# Side-chain replacements in a minibinder against a group II intron maturase domain protein

The target was a bacterial group II intron maturase-specific domain-containing protein, possibly a single domain of it.

Target sequence: MYWSHEAFQDFRHRLRELTGRSWGVSMAYRIRKLNEYIRGWIQYFGLSEYYRPLPELDAWLRQRLRMCFWKQWRYVRTKVRELLKLGTAKKTAILTALSRKGPWHLSRTLATQTGMTNQWLAESLGLVSIRALWIALHYPT

Starting binder sequence: SMSTKEKLALVKRRKDAAHGKIEEYMDKGDYKKYRFYNAREGNLMKIDAILDKQYAAEEAAKQ

All structures and binding effects here were computed, and only experiments could confirm them.

## Tyr31Leu

Replacing Tyr31 in the binder's second helix with leucine was expected to hurt binding. The tyrosine had rested against target Glu56, whereas the leucine variant could not be placed reliably on the target. A branched side chain may have been a poor substitute for the flat ring.

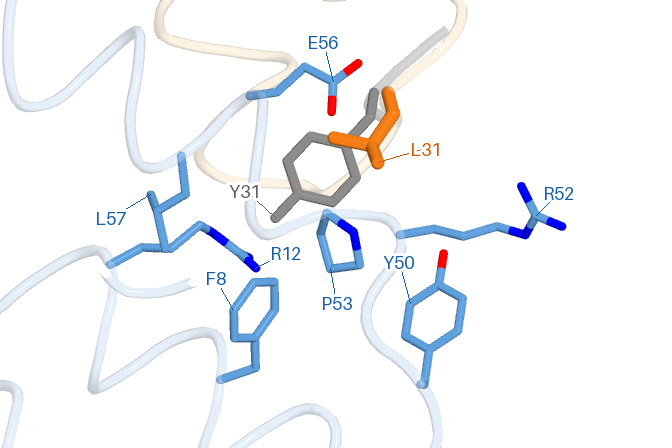
Tyr31Leu, with the old side chain in gray, the new one in orange, and target residues including Phe8, Pro53 and Glu56 in blue. Here and below, any dashes link polar atoms that lie close in one sampled model; only those that persist from model to model count as bonds in the text.

## Arg35Phe

Arg35Phe, one turn along the same helix, gave a poorer predicted binder. Arginine had lain against target Glu56 and formed a salt bridge with it. Phenylalanine offered no charge to pair with that carboxylate, which may explain why no dependable binding arrangement emerged.

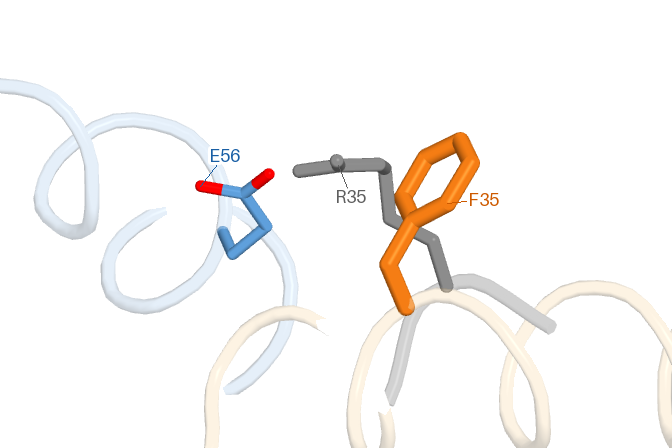
Arg35Phe beside target Glu56.

## Tyr31Phe

With Tyr31Phe, the modelled interaction became much stronger. The tyrosine had leaned on target Glu56, while phenylalanine settled against target Phe8 and Pro53. Removing the hydroxyl probably let the ring fit this nonpolar patch while keeping the flat shape that leucine lacked. This variant became the parent, the design on which further replacements were made.

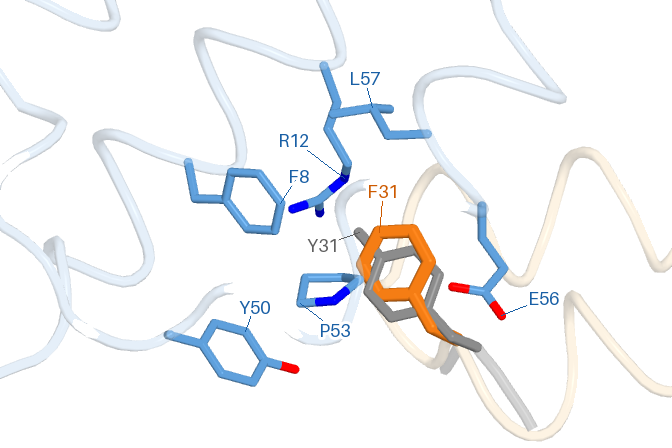
Tyr31Phe among target residues including Phe8, Pro53 and Glu56.

## Phe31Val

The calculation strongly disfavored Phe31Val. The parent's ring had reached target Phe8 and Pro53, but with valine the binder's position was uncertain. Valine was probably too short to span the patch, and like leucine it had no aromatic face.

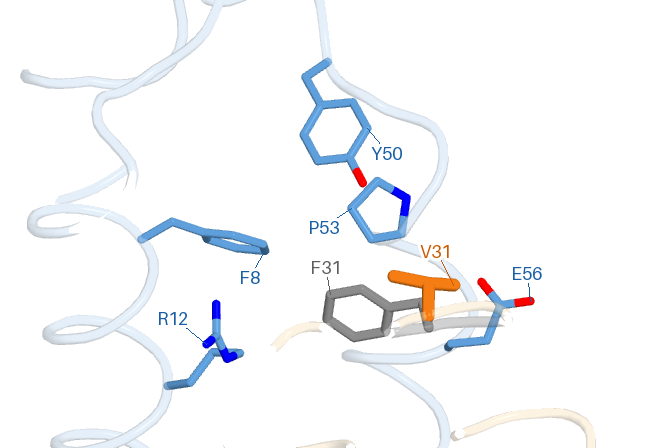
Phe31Val overlaid on the parent's pose, near target Phe8, Pro53 and Glu56.

## Asp16Trp

Asp16Trp, in the binder's first helix, was expected to reduce affinity sharply. Aspartate had only grazed target Trp104, and the variant yielded no reliable complex. So marginal a contact did not explain the loss, though the bulky indole may have lacked room.

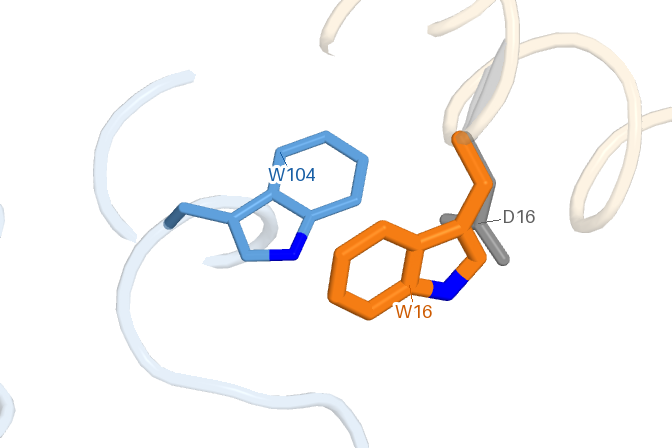
Asp16Trp superimposed on the parent's pose, beside target Trp104.

## Glu23His

The modelled interaction grew much weaker with Glu23His in the first helix. Glutamate had formed salt bridges with target Arg16 and Arg64 and a hydrogen bond to target Trp60. Histidine touched and hydrogen-bonded to Arg16 alone, suggesting that negative charge mattered between these arginines. Farther away, binder Met45 lost its contact with target Thr109, as did binder Asp48 with target His105.

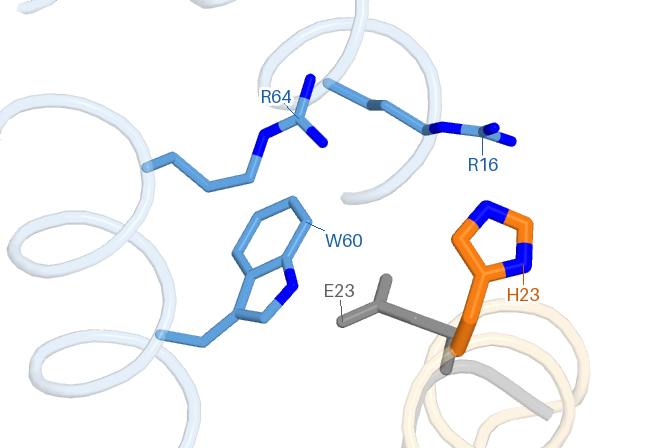
Glu23His with target Arg16, Trp60 and Arg64.

## Lys15Asn + Phe31His + Asp52Asn

Spanning both helices, Lys15Asn + Phe31His + Asp52Asn made a far poorer predicted binder. In the parent, Lys15 had touched and hydrogen-bonded to target His105, despite sitting near the like charge of target Lys101. Binder Asp52 had paired with that same target lysine, and binder Phe31 had covered the nonpolar patch. The variant had no well-defined placement. A more polar ring or the missing salt bridge could have contributed, but the effects could not be separated.

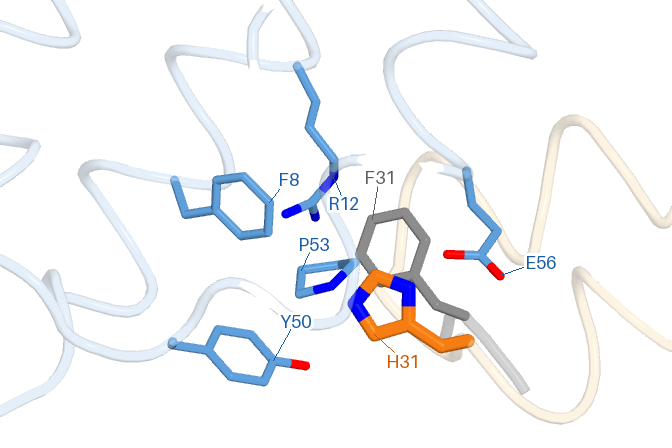
Phe31His laid over the parent's pose, near target Phe8, Pro53 and Glu56.

## Lys15His + His19Tyr + Glu23Tyr

The first-helix combination Lys15His + His19Tyr + Glu23Tyr was expected to hurt considerably. Binder Lys15 and His19 had contacted target His105 and Trp104, respectively, and the new side chains could not be located with confidence. Removing the charge of binder Glu23 from target Arg16 and Arg64 was one plausible cause, in line with Glu23His, although the other replacements may also have mattered.

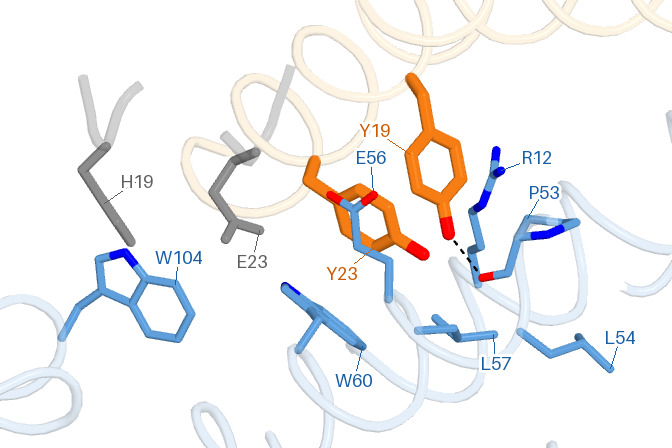
Glu23Tyr and His19Tyr with target residues including Arg12, Trp60 and Trp104.

## Gly29His

Gly29His, in the loop between the binder's helices, was heavily disfavored by the calculation. Glycine had made only glancing contact with target Arg12, and the variant's binding geometry was unresolved. The contacts offered little explanation, but the turn may have needed glycine's backbone flexibility.

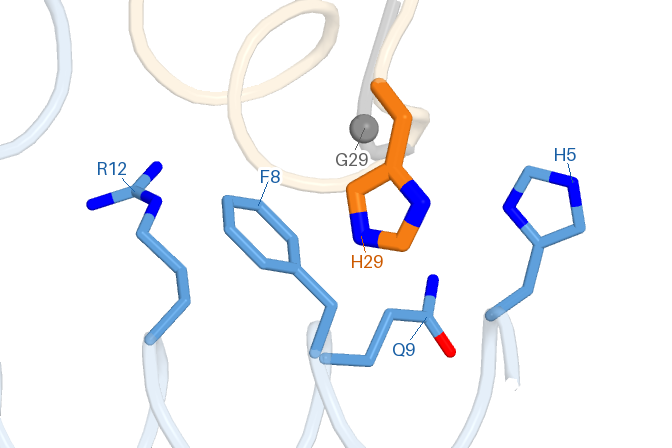
Gly29His near target His5, Phe8, Gln9 and Arg12.

## His19Leu + Arg35Tyr + Asn38Gln

A large drop in affinity was expected from His19Leu + Arg35Tyr + Asn38Gln. On the binder's first helix, His19 had rested on target Trp104. On the second, Arg35 had paired with target Glu56 and Asn38 had hydrogen-bonded to target Arg108. No trustworthy complex was obtained. As with Arg35Phe, a ring displaced a complementary charge, though that replacement could not be blamed alone.

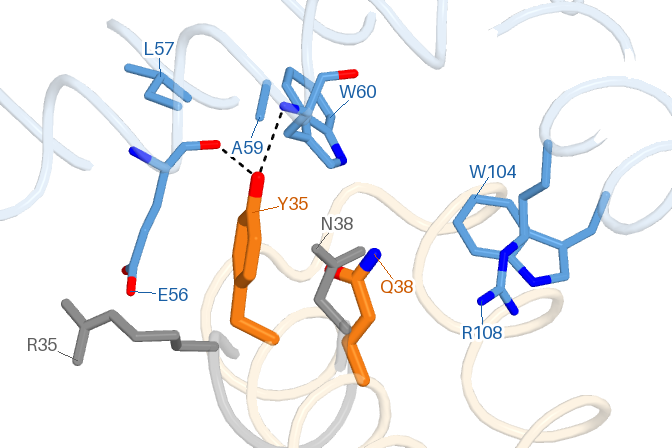
Arg35Tyr and Asn38Gln with target residues including Glu56, Trp60 and Arg108.

## Phe31Tyr + Tyr34Glu + Glu41Asp

Phe31Tyr + Tyr34Glu + Glu41Asp, all in the second helix, greatly weakened the modelled interaction. The restored Tyr31 kept contact with target Pro53 and touched and hydrogen-bonded to target Glu56, but left target Phe8. Binder position 34 traded packing against target Glu56 and Trp60 for a salt bridge with target Arg12. At binder position 41, aspartate retained the salt bridge to target Arg108 and hydrogen-bonded to target Trp104, but no longer packed against either.

Elsewhere, a backbone hydrogen bond involving binder Asp27 moved from target Arg12 to Gln9, and the one between binder Asn38 and target Arg108 disappeared. The new polar contacts apparently did not repay the lost packing. The earlier Tyr31Phe result suggested that reversing it caused part of the decline.

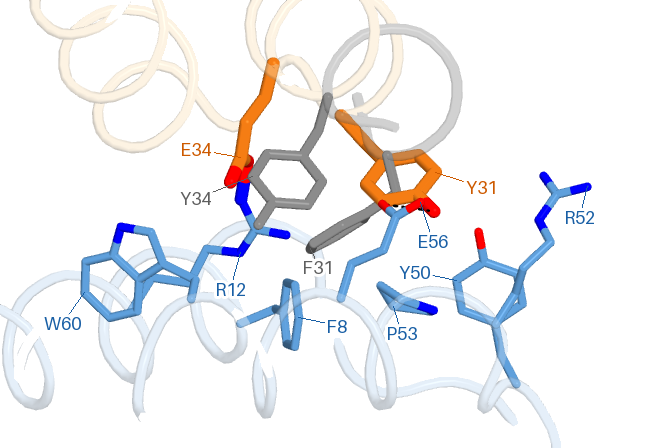
Phe31Tyr and Tyr34Glu with target residues including Phe8, Arg12, Pro53, Glu56 and Trp60.

## Lys15Asn + Met26Gln + Glu41Lys

The variant Lys15Asn + Met26Gln + Glu41Lys was a much poorer predicted binder, and its placement remained unclear. Met26, in the binder's first helix, had nestled against target Arg12, Leu57 and Trp60, a surface that polar glutamine may have suited less well. Glu41Lys turned the salt-bridge partner of target Arg108 into a like charge, while Lys15Asn shortened the side chain that had reached target His105. Any of these could have contributed.

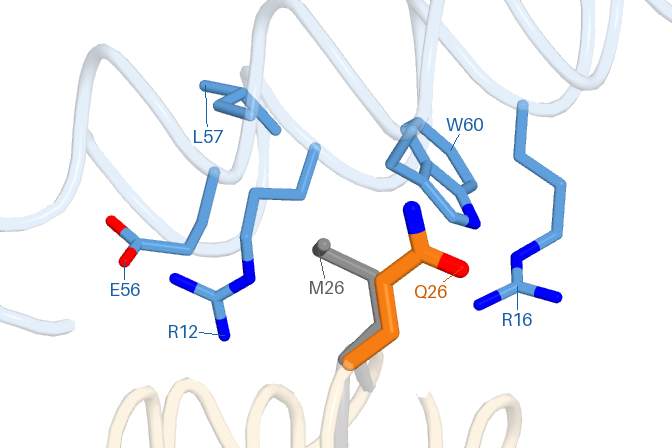
Met26Gln overlaid on the parent's pose, near target Arg12, Leu57 and Trp60.

## Asp27Arg

Asp27Arg, near the end of the first helix, was expected to hurt substantially. The parent's aspartate had shared a backbone hydrogen bond with target Arg12, and no convincing arrangement was found with arginine. The new positive charge was probably repelled by target Arg12 and Arg16, the latter a salt-bridge partner of binder Asp27 in the starting design.

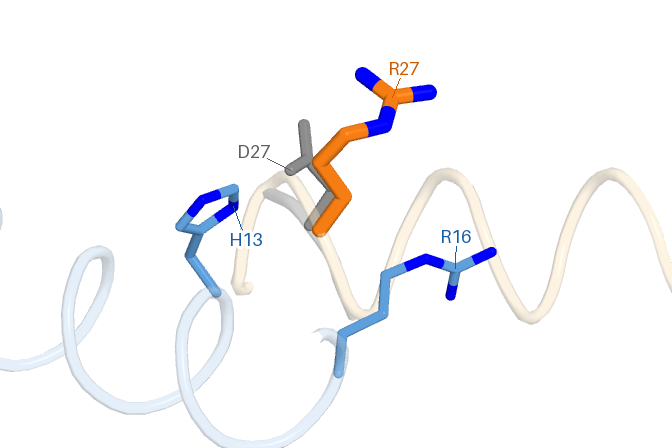
Asp27Arg beside target His13 and Arg16.

## Glu41Tyr

Glu41Tyr, in the second helix, was expected to enhance affinity. Glutamate had lain against target Trp104 and Arg108, forming a salt bridge with the arginine. Tyrosine gave up that bridge but contacted target Trp104, His105 and Arg108, and hydrogen-bonded to the His105 backbone. Binder Lys15 and Asp48 stopped packing against that histidine, yet the ring's broader fit seemed to outweigh the losses. This variant became the parent, carrying both Phe31 and Tyr41.

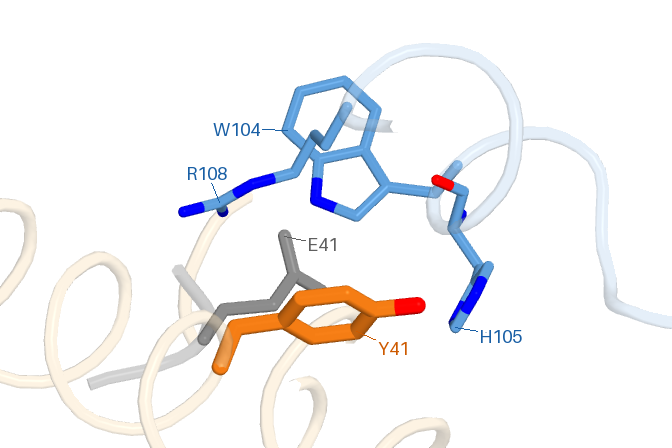
Glu41Tyr with target Trp104, His105 and Arg108.

## Tyr41Val

With Tyr41Val, the modelled interaction became far weaker, and the binder had no reliable orientation. Valine probably could not reach across target Trp104, His105 and Arg108 as tyrosine had, and its side chain could not form a hydrogen bond.

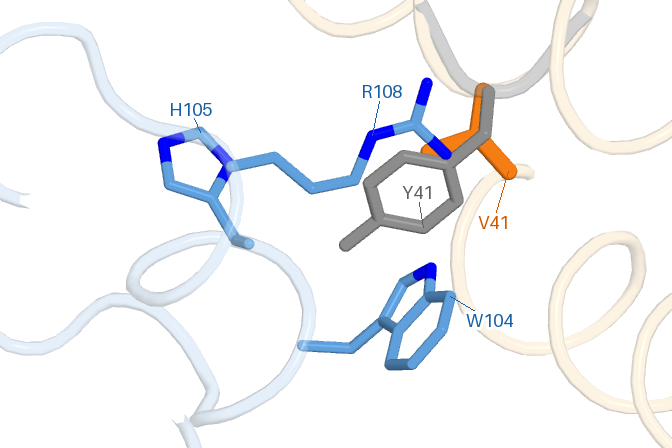
Tyr41Val superimposed on the parent's pose, with target Trp104, His105 and Arg108.

## Met26Ile + Asn38Asp + Lys53Ala

The calculation favored Met26Ile + Asn38Asp + Lys53Ala. In the binder's first helix, Ile26 kept the backbone hydrogen bond to target Arg12 and the packing against target Arg12 and Trp60, but no longer reached target Leu57. In the second, Asp38 kept the backbone hydrogen bond to target Arg108 and formed a salt bridge where asparagine had offered a neutral hydrogen bond. Binder position 53 had no persistent target contact before or after.

The new charge pair was a plausible source of the gain, especially since position 41 no longer supplied one, but no variant isolated it. All three replacements passed into the new parent.

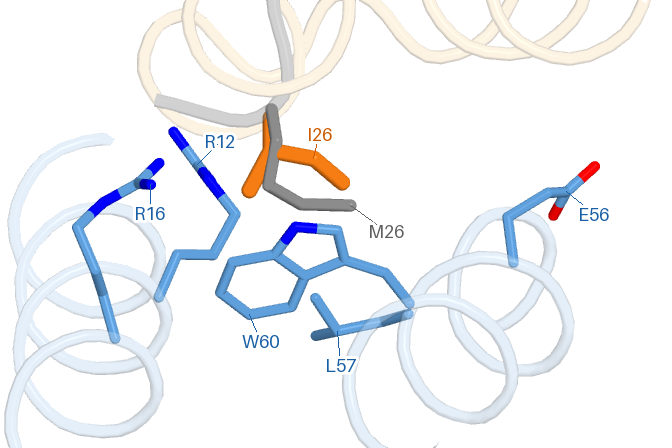
Met26Ile among target residues including Arg12, Leu57 and Trp60.

## Tyr41Lys

Tyr41Lys was expected to reduce affinity greatly. Tyrosine had covered target Trp104, His105 and Arg108, whereas the lysine variant could not be positioned with any certainty. Losing the ring and placing a positive charge beside target Arg108 probably both counted against it, and the parent was retained.

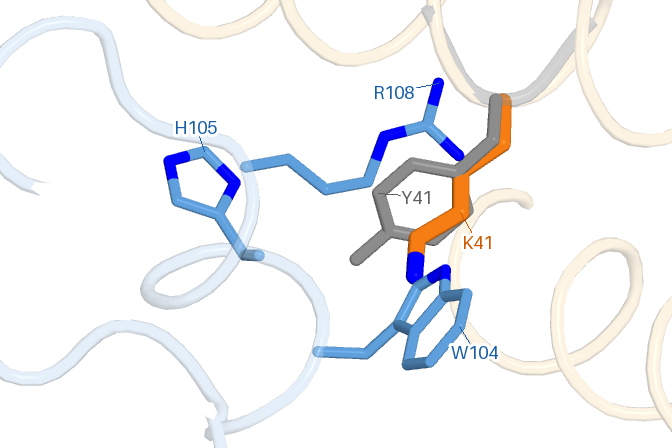
Tyr41Lys laid over the parent's pose, with target Trp104, His105 and Arg108.

## The resulting design

The best design carried Met26Ile + Tyr31Phe + Asn38Asp + Glu41Tyr + Lys53Ala. It was a far better predicted binder than the starting design, and its interface was modelled with confidence.

Final binder sequence: SMSTKEKLALVKRRKDAAHGKIEEYIDKGDFKKYRFYDARYGNLMKIDAILDAQYAAEEAAKQ

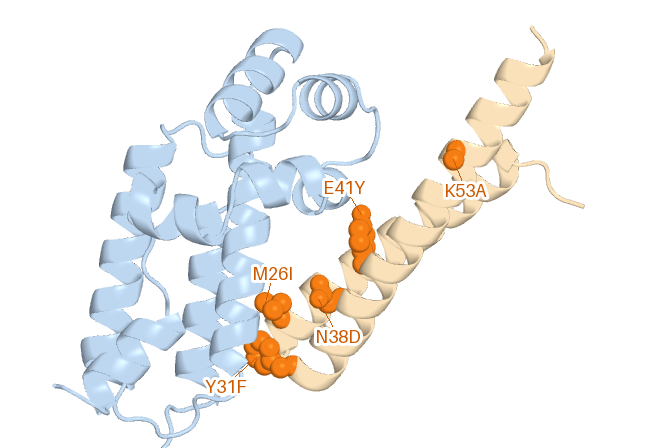
The final complex, with the target in pale blue, the binder in pale orange, and side chains that differ from the start as orange spheres.

## What the predictions favored against this target

The clearest preferences were for aromatic side chains on the binder's second helix. Position 31 did best with phenylalanine against target Phe8 and Pro53, and position 41 with tyrosine against target Trp104, His105 and Arg108. Binder Ile26 and Tyr34 covered target Trp60, binder His19 and Ile22 met target Trp104, and binder Met45 lay against target His105, Arg108 and Thr109, although none of these was varied alone.

Around this packing, the predictions favored complementary charges, most clearly binder Glu23 facing target Arg16 and Arg64, and binder Arg35 facing target Glu56. The final model also paired binder Asp27 with target Arg16, binder Asp38 with target Arg108, and binder Asp48 and Asp52 with target Lys101.

The calculations argued against leucine, valine or a ring hydroxyl at binder position 31, valine at 41, and positive charge at 27 or 41. Added rings were not favored everywhere: they were predicted to hurt when they displaced the salt bridges at 23 and 35, the peripheral Asp16, or the loop's Gly29.